Engineer: The site on this Lactobacillus BppU N-terminal domain-containing protein mixes acidic side chains, aromatic rings and exposed backbone across strands and loops. How does a helical minibinder cover the greasy parts while satisfying the polar ones?

The target sequence: MINRIILDLSKKNNSLNEIIRLRQGENNSTEIQATVTANNQVYDLGGSAVELHMKKPDYEVYVEKATINNNEIICKLTSDAVKFAGKATAYFQITNKNSVVTTEDFKLDILPALNPVKKKDPNEPQPIDLQILK

The starting binder, 87 residues long: SKMRLTLREVIKTMREASEFFAKLMMAKEGVDDEESKNYYFSEGFNYLPDTLAKNYGVDFDNKNEDVEYNVSADRITKIIKDFAKSQ

The two are predicted to dock like this:
Amino acid sequence: MINRIILDLSKKNNSLNEIIRLRQGENNSTEIQATVTANNQVYDLGGSAVELHMKKPDYEVYVEKATINNNEIICKLTSDAVKFAGKATAYFQITNKNSVVTTEDFKLDILPALNPVKKKDPNEPQPIDLQILK
Amino acid sequence: SKMRLTLREVIKTMREASEFFAKLMMAKEGVDDEESKNYYFSEGFNYLPDTLAKNYGVDFDNKNEDVEYNVSADRITKIIKDFAKSQ
């Protein structure tokens, strides 16, 4: 599924920010196509390097390379990006010879996978002591 | 023993507690696959923020990760253990 978004460099939330929804564990099925704006004009990405920077639902930062096609950022989300269900926040970092700039944030809602329980073991394990967390 | 945690330490502790919650739930349900592990980790981790915000004032949107809260790792561990027992 392709998600087209517009992201501004001013971080004033000038762009319409639809929440991107996908399911936990999806791989290369969700594509982001982002147009970057600055000063009410489309920002020329040129030959920049682009990275997705995402705070995953467990608050760990995930970084993934994105590509540029026809002056749009193209990012296919891997299963590593959506490993955990919950809310995530991301932006693109755009790097060129003279500068590093970042877009405004956009949000993802990673839906939990269906219940993974398939078939119960008739000899269910006994409760585990959680002392290791102390 | 540490009675106050920074936001950074709270989040690290939540991850550790959720890893253990996932192991417990996987053992309880008799599953061992990666998808089950990630499902149960998320279930545990996502249980914690509302309780910690409500009961200890933890602000997960705070840009200062060194802000301290009156919550211990032992308290977070107890919350996740009680959640696991309720499942």
């Amino acid at each position: 599924m392709i998600n087209r978004i517009i992201l501004d460099l001013s971080k004033k939330n000038n762009s319409l920010n639809e929440i991107i929804r996908l399911r936990q564990g999806e791989n290369n099925s969700t594509e982001i196509q982002a147009t970057v704006t600055a000063n009410n004009q489309v920002y020329d990405l040129g030959g920049s390097a682009v990275e997705l920077h995402m705070k995953k639902p467990d608050y760990e930062v995930y970084v993934e390379k994105a590509t540029i096609n026809n002056n749009e950022i193209i990012c296919k989300l891997t299963s590593d990006a959506v490993k955990f269900a919950g809310k995530a926040t991301a932006y693109f970092q755009i790097t060129n010879k003279n500068s590093v700039v970042t877009t405004e944030d956009f949000k993802l809602d990673i839906l939990p996978a269906l219940n993974p329980v398939k078939k119960k073991d008739p000899n269910e394990p006994q409760p585990i002591d959680l002392q290791i967390l102390k | 023993s540490k009675m106050r945690l920074t936001l950074r330490e709270v989040i690290k502790t939540m991850r550790e507690a959720s890893e253990f919650f996932a192991k417990l739930m996987m053992a309880k349900e008799g599953v061992d696959d990666e998808e089950s592990k990630n499902y149960y980790f998320s279930e545990g981790f996502n249980y914690l923020p509302d309780t910690l915000a409500k009961n200890y004032g933890v602000d997960f949107d705070n840009k200062n990760e060194d802000v301290e809260y009156n919550v211990s790792a032992d308290r977070i561990t107890k919350i996740i253990k009680d959640f696991a027992k309720s499942q």

Analyst: Every structure and binding outcome here is computed, not measured. Binder helix 2 lies across target Q24, D58, Y59 and K83 to A85, while helix 1 reaches D58 to E60. Each variant is compared with the incumbent, the best design so far.

Engineer: Quick check on L to V at position 24: predicted gain, loss, or wash?

Analyst: A wash. This helix 1 leucine rests on target L130, and valine rests on L133 instead. One hydrophobic contact seems as good as the other, and the incumbent stays.

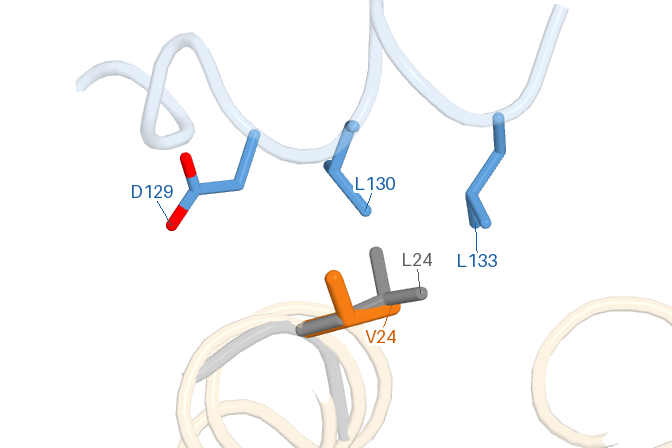
L to V at position 24 near target D129, L130 and L133, with the old side chain gray, the new one orange and target residues blue. Each close-up shows one of several predicted models, with close polar atoms joined by dashes; the text counts only contacts that most of the models share.

Engineer: Classify F to Y at position 45: expected to enhance affinity, reduce it, or neither?

Analyst: Sharply affinity-reducing, by prediction. Binder F45, on helix 2, lies against target D58 and Y59, but the tyrosine variant has no reliable pose. The added hydroxyl may lack room or a partner.

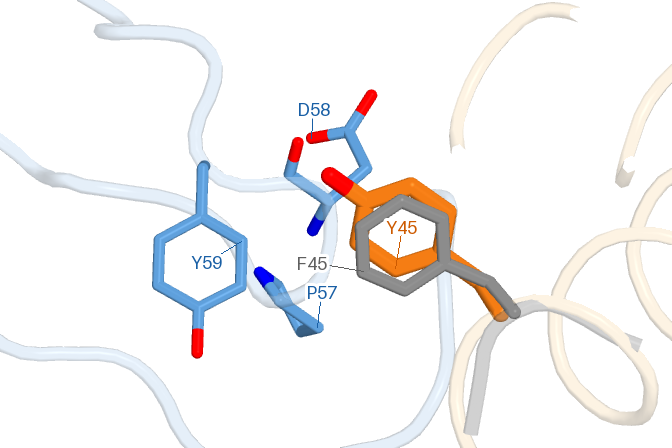
F to Y at position 45, overlaid on the earlier pose by target P57, D58 and Y59.

Engineer: Predict the effect of F to Q at position 20 on complex formation.

Analyst: It is predicted to be essentially unaffected. The helix 1 ring touches target D129 and I132, whereas glutamine holds no lasting contact. That packing appears dispensable, though the incumbent stays.

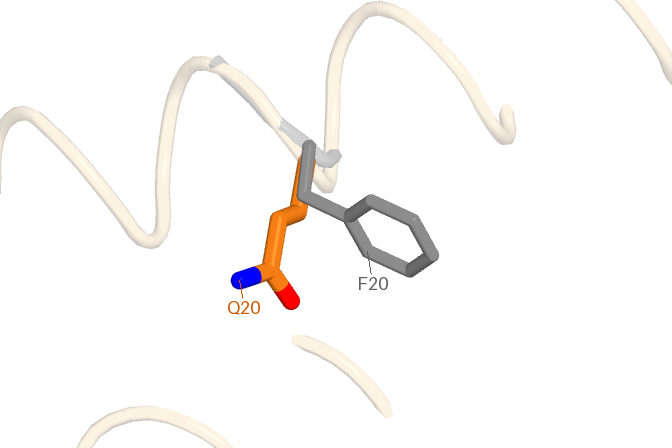
F to Q at position 20, with no target residue close enough to draw.

Engineer: R to G at position 15: does the model give a gain, loss, or wash?

Analyst: A loss. From helix 1, binder R15 leans on target D58 and E60 and forms a salt bridge with E60. Glycine keeps none of this, which suggests the acidic patch wants a positive partner.

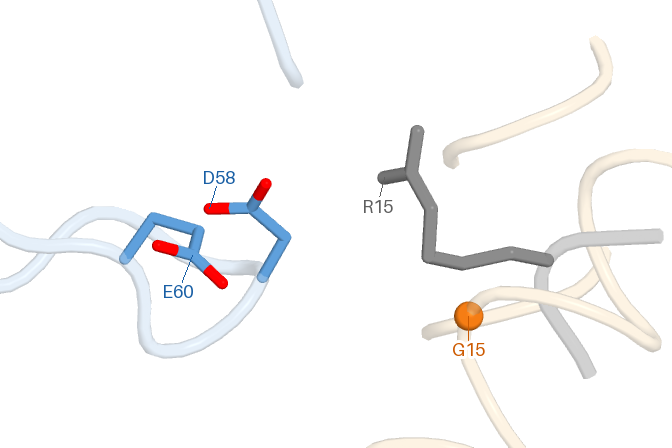
R to G at position 15, with target D58 and E60.

Engineer: How would you class the predicted affinity with N to T at position 46?

Analyst: Greatly reduced. Binder N46, on helix 2, hydrogen-bonds to the backbone of target A85. Threonine, probably too short, loses that bond, and a new contact between binder F45 and target P57 does not compensate.

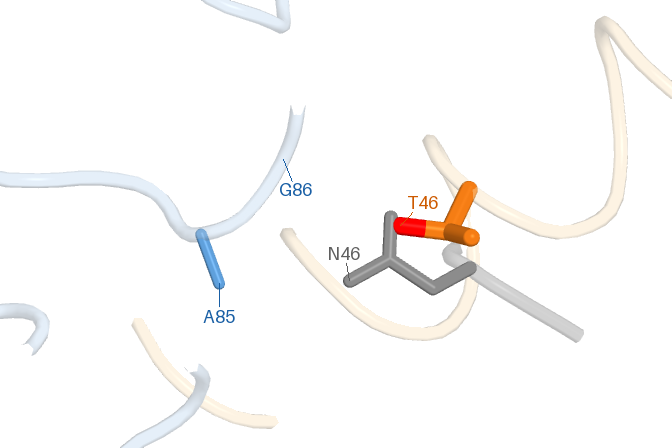
N to T at position 46, with target A85 and G86.

Engineer: What does R to P at position 15 do to complex formation?

Analyst: It is predicted to be strongly disfavoured, with no dependable pose. Proline cannot supply the salt bridge to target E60 and, lacking a backbone NH, may also distort helix 1.

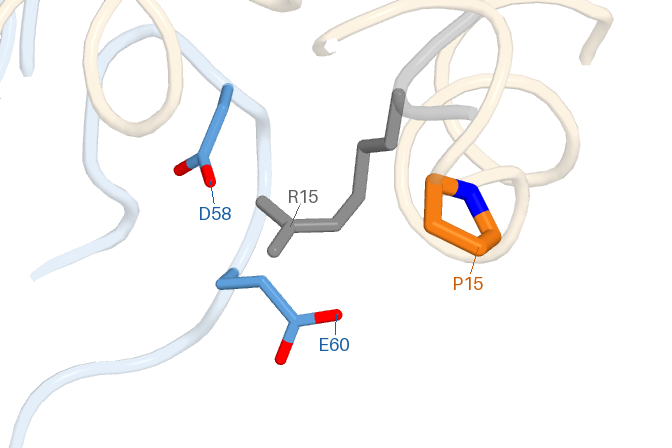
R to P at position 15, overlaid on the earlier pose by target D58 and E60.

Engineer: Gain, loss, or wash for N to Q at position 38?

Analyst: A large predicted loss. Both residues sit on helix 2 against target K83 and F84, and both hydrogen-bond to target Q24 through their own backbone. The contacts do not explain the drop.

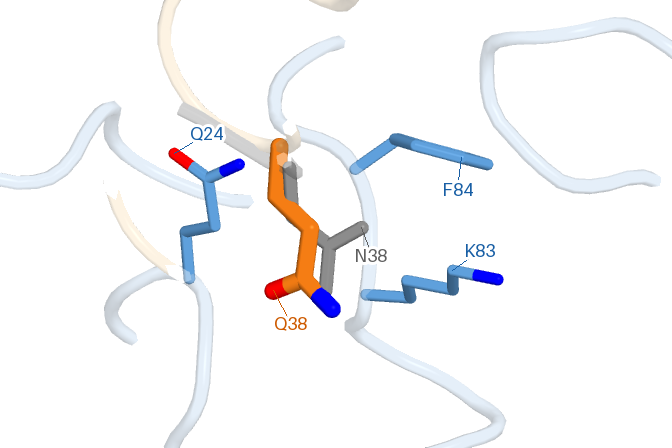
N to Q at position 38, with target Q24, K83 and F84.

Engineer: Is F to Y at position 41 expected to be affinity-enhancing, affinity-reducing, or neutral?

Analyst: Affinity-enhancing in the model, and this becomes the incumbent. The helix 2 ring still packs against target D58 and F84, and its new hydroxyl hydrogen-bonds to D58. That bond plausibly outweighs the packing lost between binder R15 and target D58, and between binder Y39 and target P116.

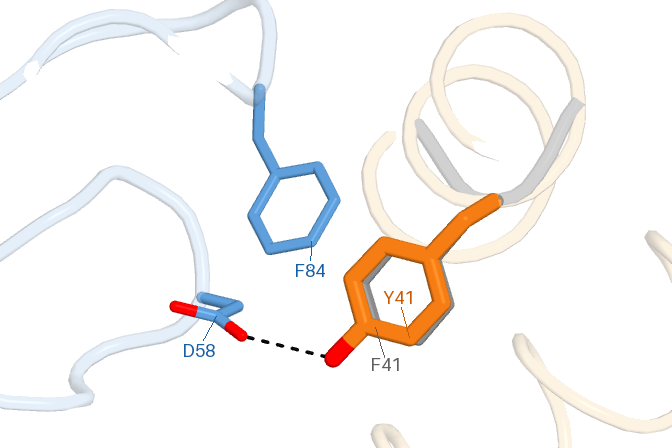
F to Y at position 41, with target D58 and F84.

Engineer: Predict how S to D at position 36 affects complex formation.

Analyst: It is predicted to be disfavoured. This helix 2 serine only grazes target P116. Aspartate packs against it, as does binder Y39, so the extra contact leaves the decline unexplained.

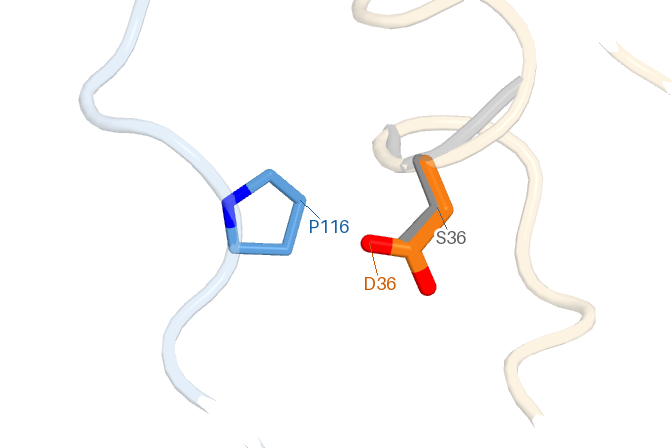
S to D at position 36, with target P116.

Engineer: Quick check on Y to I at position 41: which way does the prediction go?

Analyst: A heavy loss. Isoleucine keeps target F84 but gives up both packing and hydrogen bonding with D58. The binder seems to shift: its M14 and P49 meet target Y59, while its Y39 leaves target A113 and its N46 loses the bond to A85.

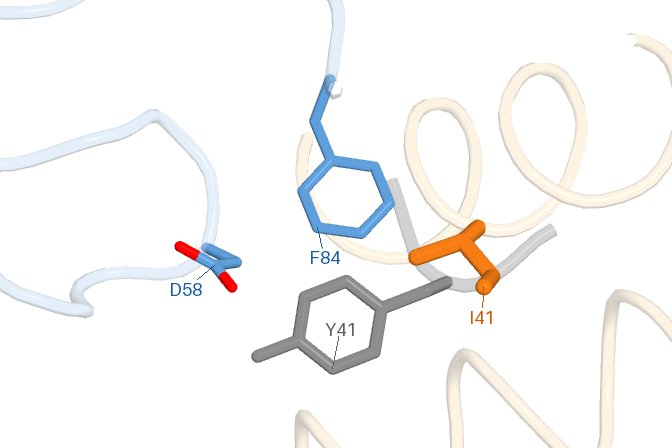
Y to I at position 41, with target D58 and F84.

Engineer: Classify N to T at position 38 by its expected affinity.

Analyst: Strongly affinity-reducing, as modelled. Threonine keeps the contacts with target Q24, K83 and F84, and binder Y39 gains P116. Since glutamine also fares badly, asparagine's exact shape may matter, though the contacts do not show how.

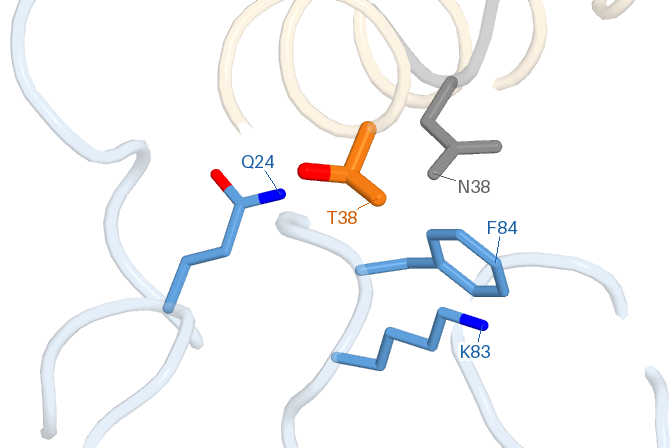
N to T at position 38, with target Q24, K83 and F84.

Engineer: What is the forecast for the complex with R to M at position 15?

Analyst: Formation is predicted to be heavily disfavoured, and no convincing pose emerges. In the incumbent, arginine hydrogen-bonds to the target D58 backbone and pairs with E60. Methionine is long but uncharged, so reach alone seems insufficient.

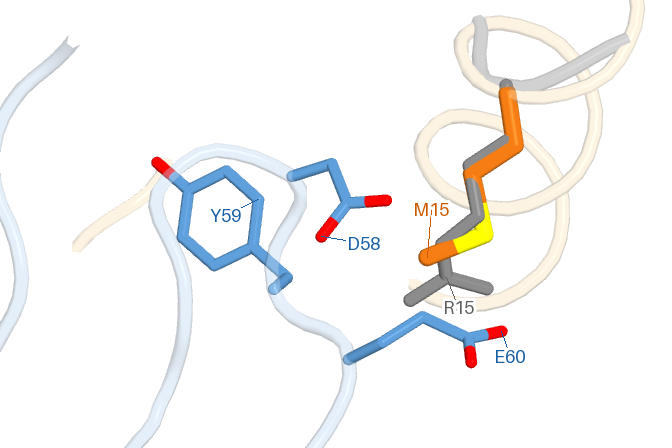
R to M at position 15, overlaid on the earlier pose by target D58, Y59 and E60.

Engineer: S to A at position 36: gain, loss, or wash?

Analyst: A predicted loss. Alanine and binder Y39 both settle against target P116, as in the aspartate variant. Both replacements remove the serine hydroxyl, which may matter more than closer packing.

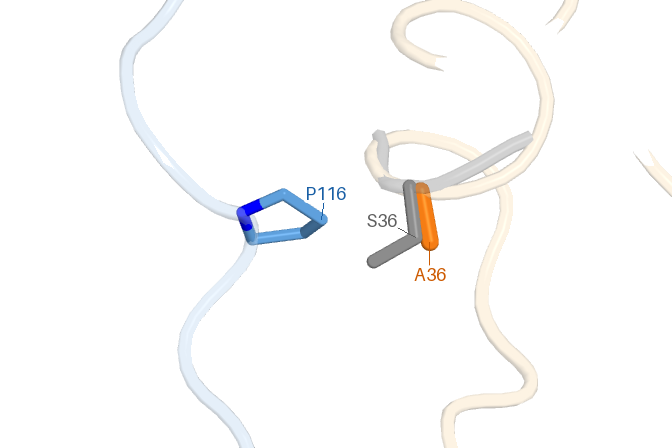
S to A at position 36, with target P116.

Engineer: Which affinity class does the model give Y to W at position 41?

Analyst: Affinity-reducing, by a wide computed margin. Tryptophan still lies against target D58 and F84 but lacks the hydrogen bond to D58. Phenylalanine lacks it too, so the size of this drop may also reflect excess bulk.

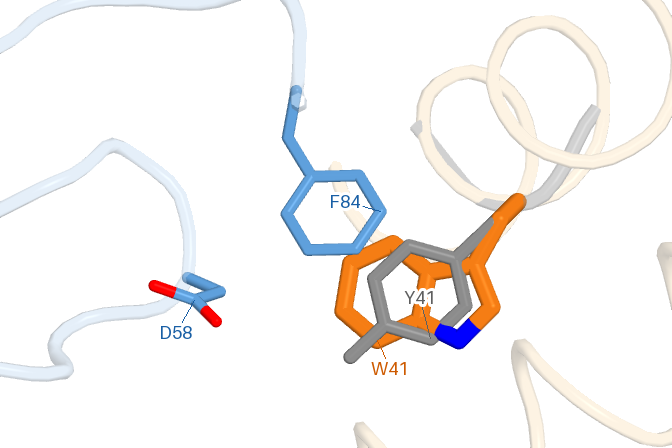
Y to W at position 41, with target D58 and F84.

Engineer: Predict the outcome of A to P at position 73 for complex formation.

Analyst: It is predicted to be strongly disfavoured. Binder A73 has no persistent target contact, yet the proline variant yields no trustworthy pose. Proline probably disrupts helix 3 and the fold supporting the binding face.

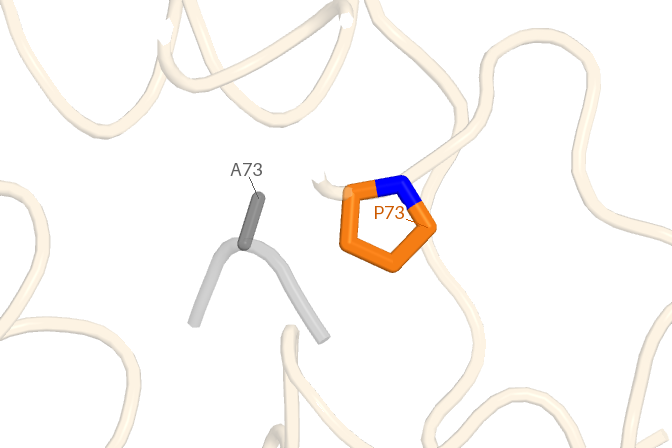
A to P at position 73, overlaid on the earlier pose, with no target residue close enough to draw.

Engineer: Quick check on R to Y at position 15: modelled gain, loss, or wash?

Analyst: A large loss, without a reliable pose. Tyrosine can donate a hydrogen bond but cannot form a salt bridge with target E60. All four replacements here remove the positive charge, a likely shared cause, though the contacts do not explain why glycine suffers least.

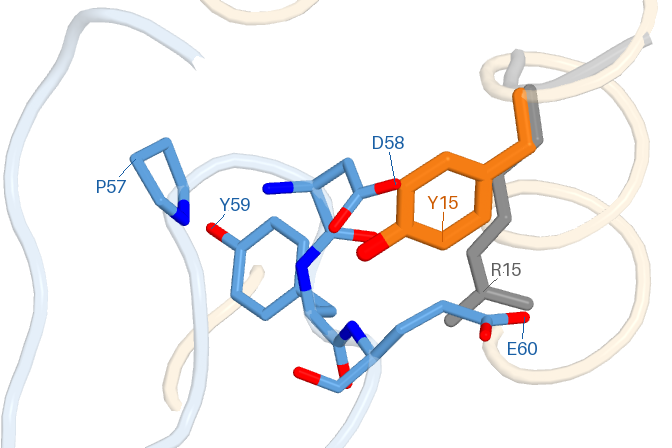
R to Y at position 15, overlaid on the earlier pose by target P57, D58, Y59 and E60.

Engineer: Classify Y to I at position 40: enhancing, reducing, or neutral?

Analyst: Predicted affinity falls steeply. Neither residue at this helix 2 position steadily touches the target, and the only new contact is binder K85 on target L133. The interface offers no explanation, but the ring may support the binder's own fold.

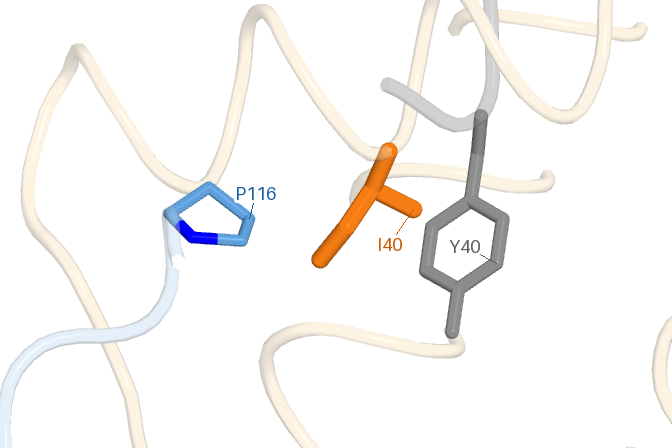
Y to I at position 40, with target P116.

Engineer: How should P to E at position 49 affect complex formation?

Analyst: It is predicted to be favoured, making this the incumbent. Proline has no steady target contact, whereas glutamate packs against target Y59 and hydrogen-bonds to it. Binder Y39 also regains target P116. Removing proline may additionally relax helix 2, but this variant cannot separate those effects.

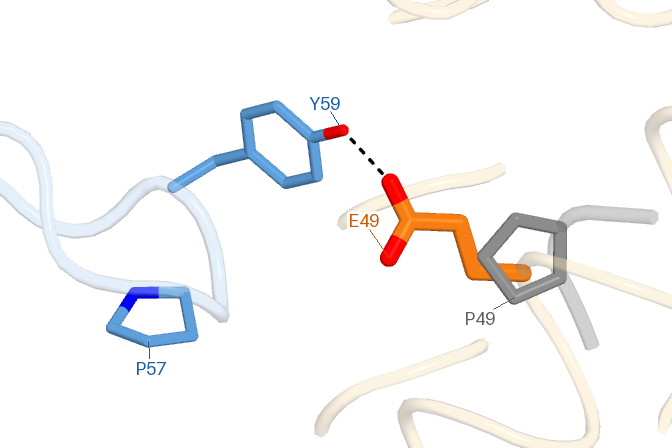
P to E at position 49, with target P57 and Y59.

Engineer: Gain, loss, or wash for S to D at position 42?

Analyst: A large predicted loss. Aspartate keeps this helix 2 serine's hydrogen bonds to target Q24 and the A85 backbone, but packs on F84 instead of A85. Binder R15 loses its E60 salt bridge, N38 its Q24 bond and Y39 its A113 contact.

In exchange, binder R15 bonds to the target Y59 backbone and binder E34 pairs with target K83, although binder K37 brings a like charge close to that lysine. The larger, charged residue seems to push the interface out of register.

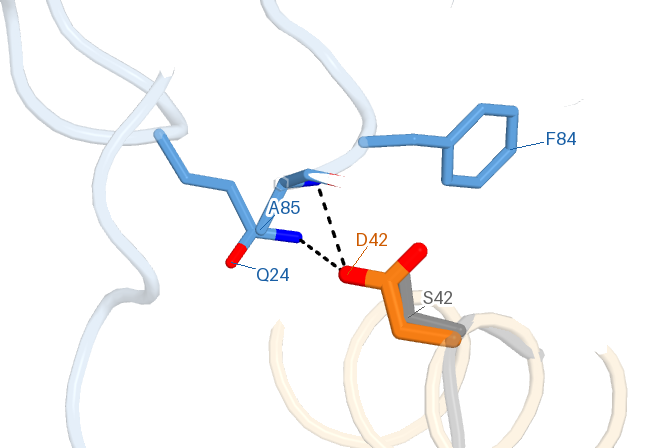
S to D at position 42, with target Q24, F84 and A85.

Engineer: Which design comes out best overall?

Analyst: The one carrying F to Y at position 41 and P to E at position 49. It is predicted to bind far better than the start, with a confidently modelled interface.

Its sequence: SKMRLTLREVIKTMREASEFFAKLMMAKEGVDDEESKNYYYSEGFNYLEDTLAKNYGVDFDNKNEDVEYNVSADRITKIIKDFAKSQ

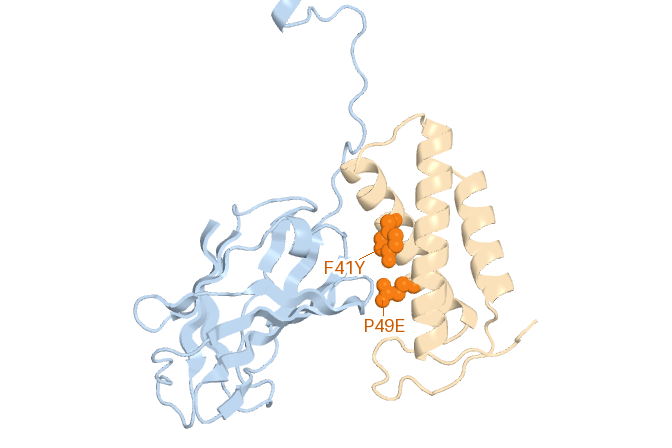
The final complex, with the target pale blue, the binder pale orange and the changed side chains as orange spheres.

Engineer: So what does this target want from a binder?

Analyst: The predictions favour a helix that combines packing with well-placed hydrogen bonds. They prefer binder Y41 against target D58 and F84, an unsubstituted F45 ring against D58 and Y59, and E49 bonding to Y59. Small, neutral polar residues suit the loops: binder N38 by target Q24, K83 and F84, S42 bonding to Q24 and A85, N46 to the A85 backbone, and S36, in the final model, to the P116 backbone. From helix 1, they favour a positive R15 facing target E60.

Binder positions 20 and 24 each tolerate the one replacement tried. The predictions argue against removing the charge at 15, adding a hydroxyl at 45, putting an acid at 42, resizing 38, 41 or 46, replacing S36 or Y40, and introducing proline into the helices.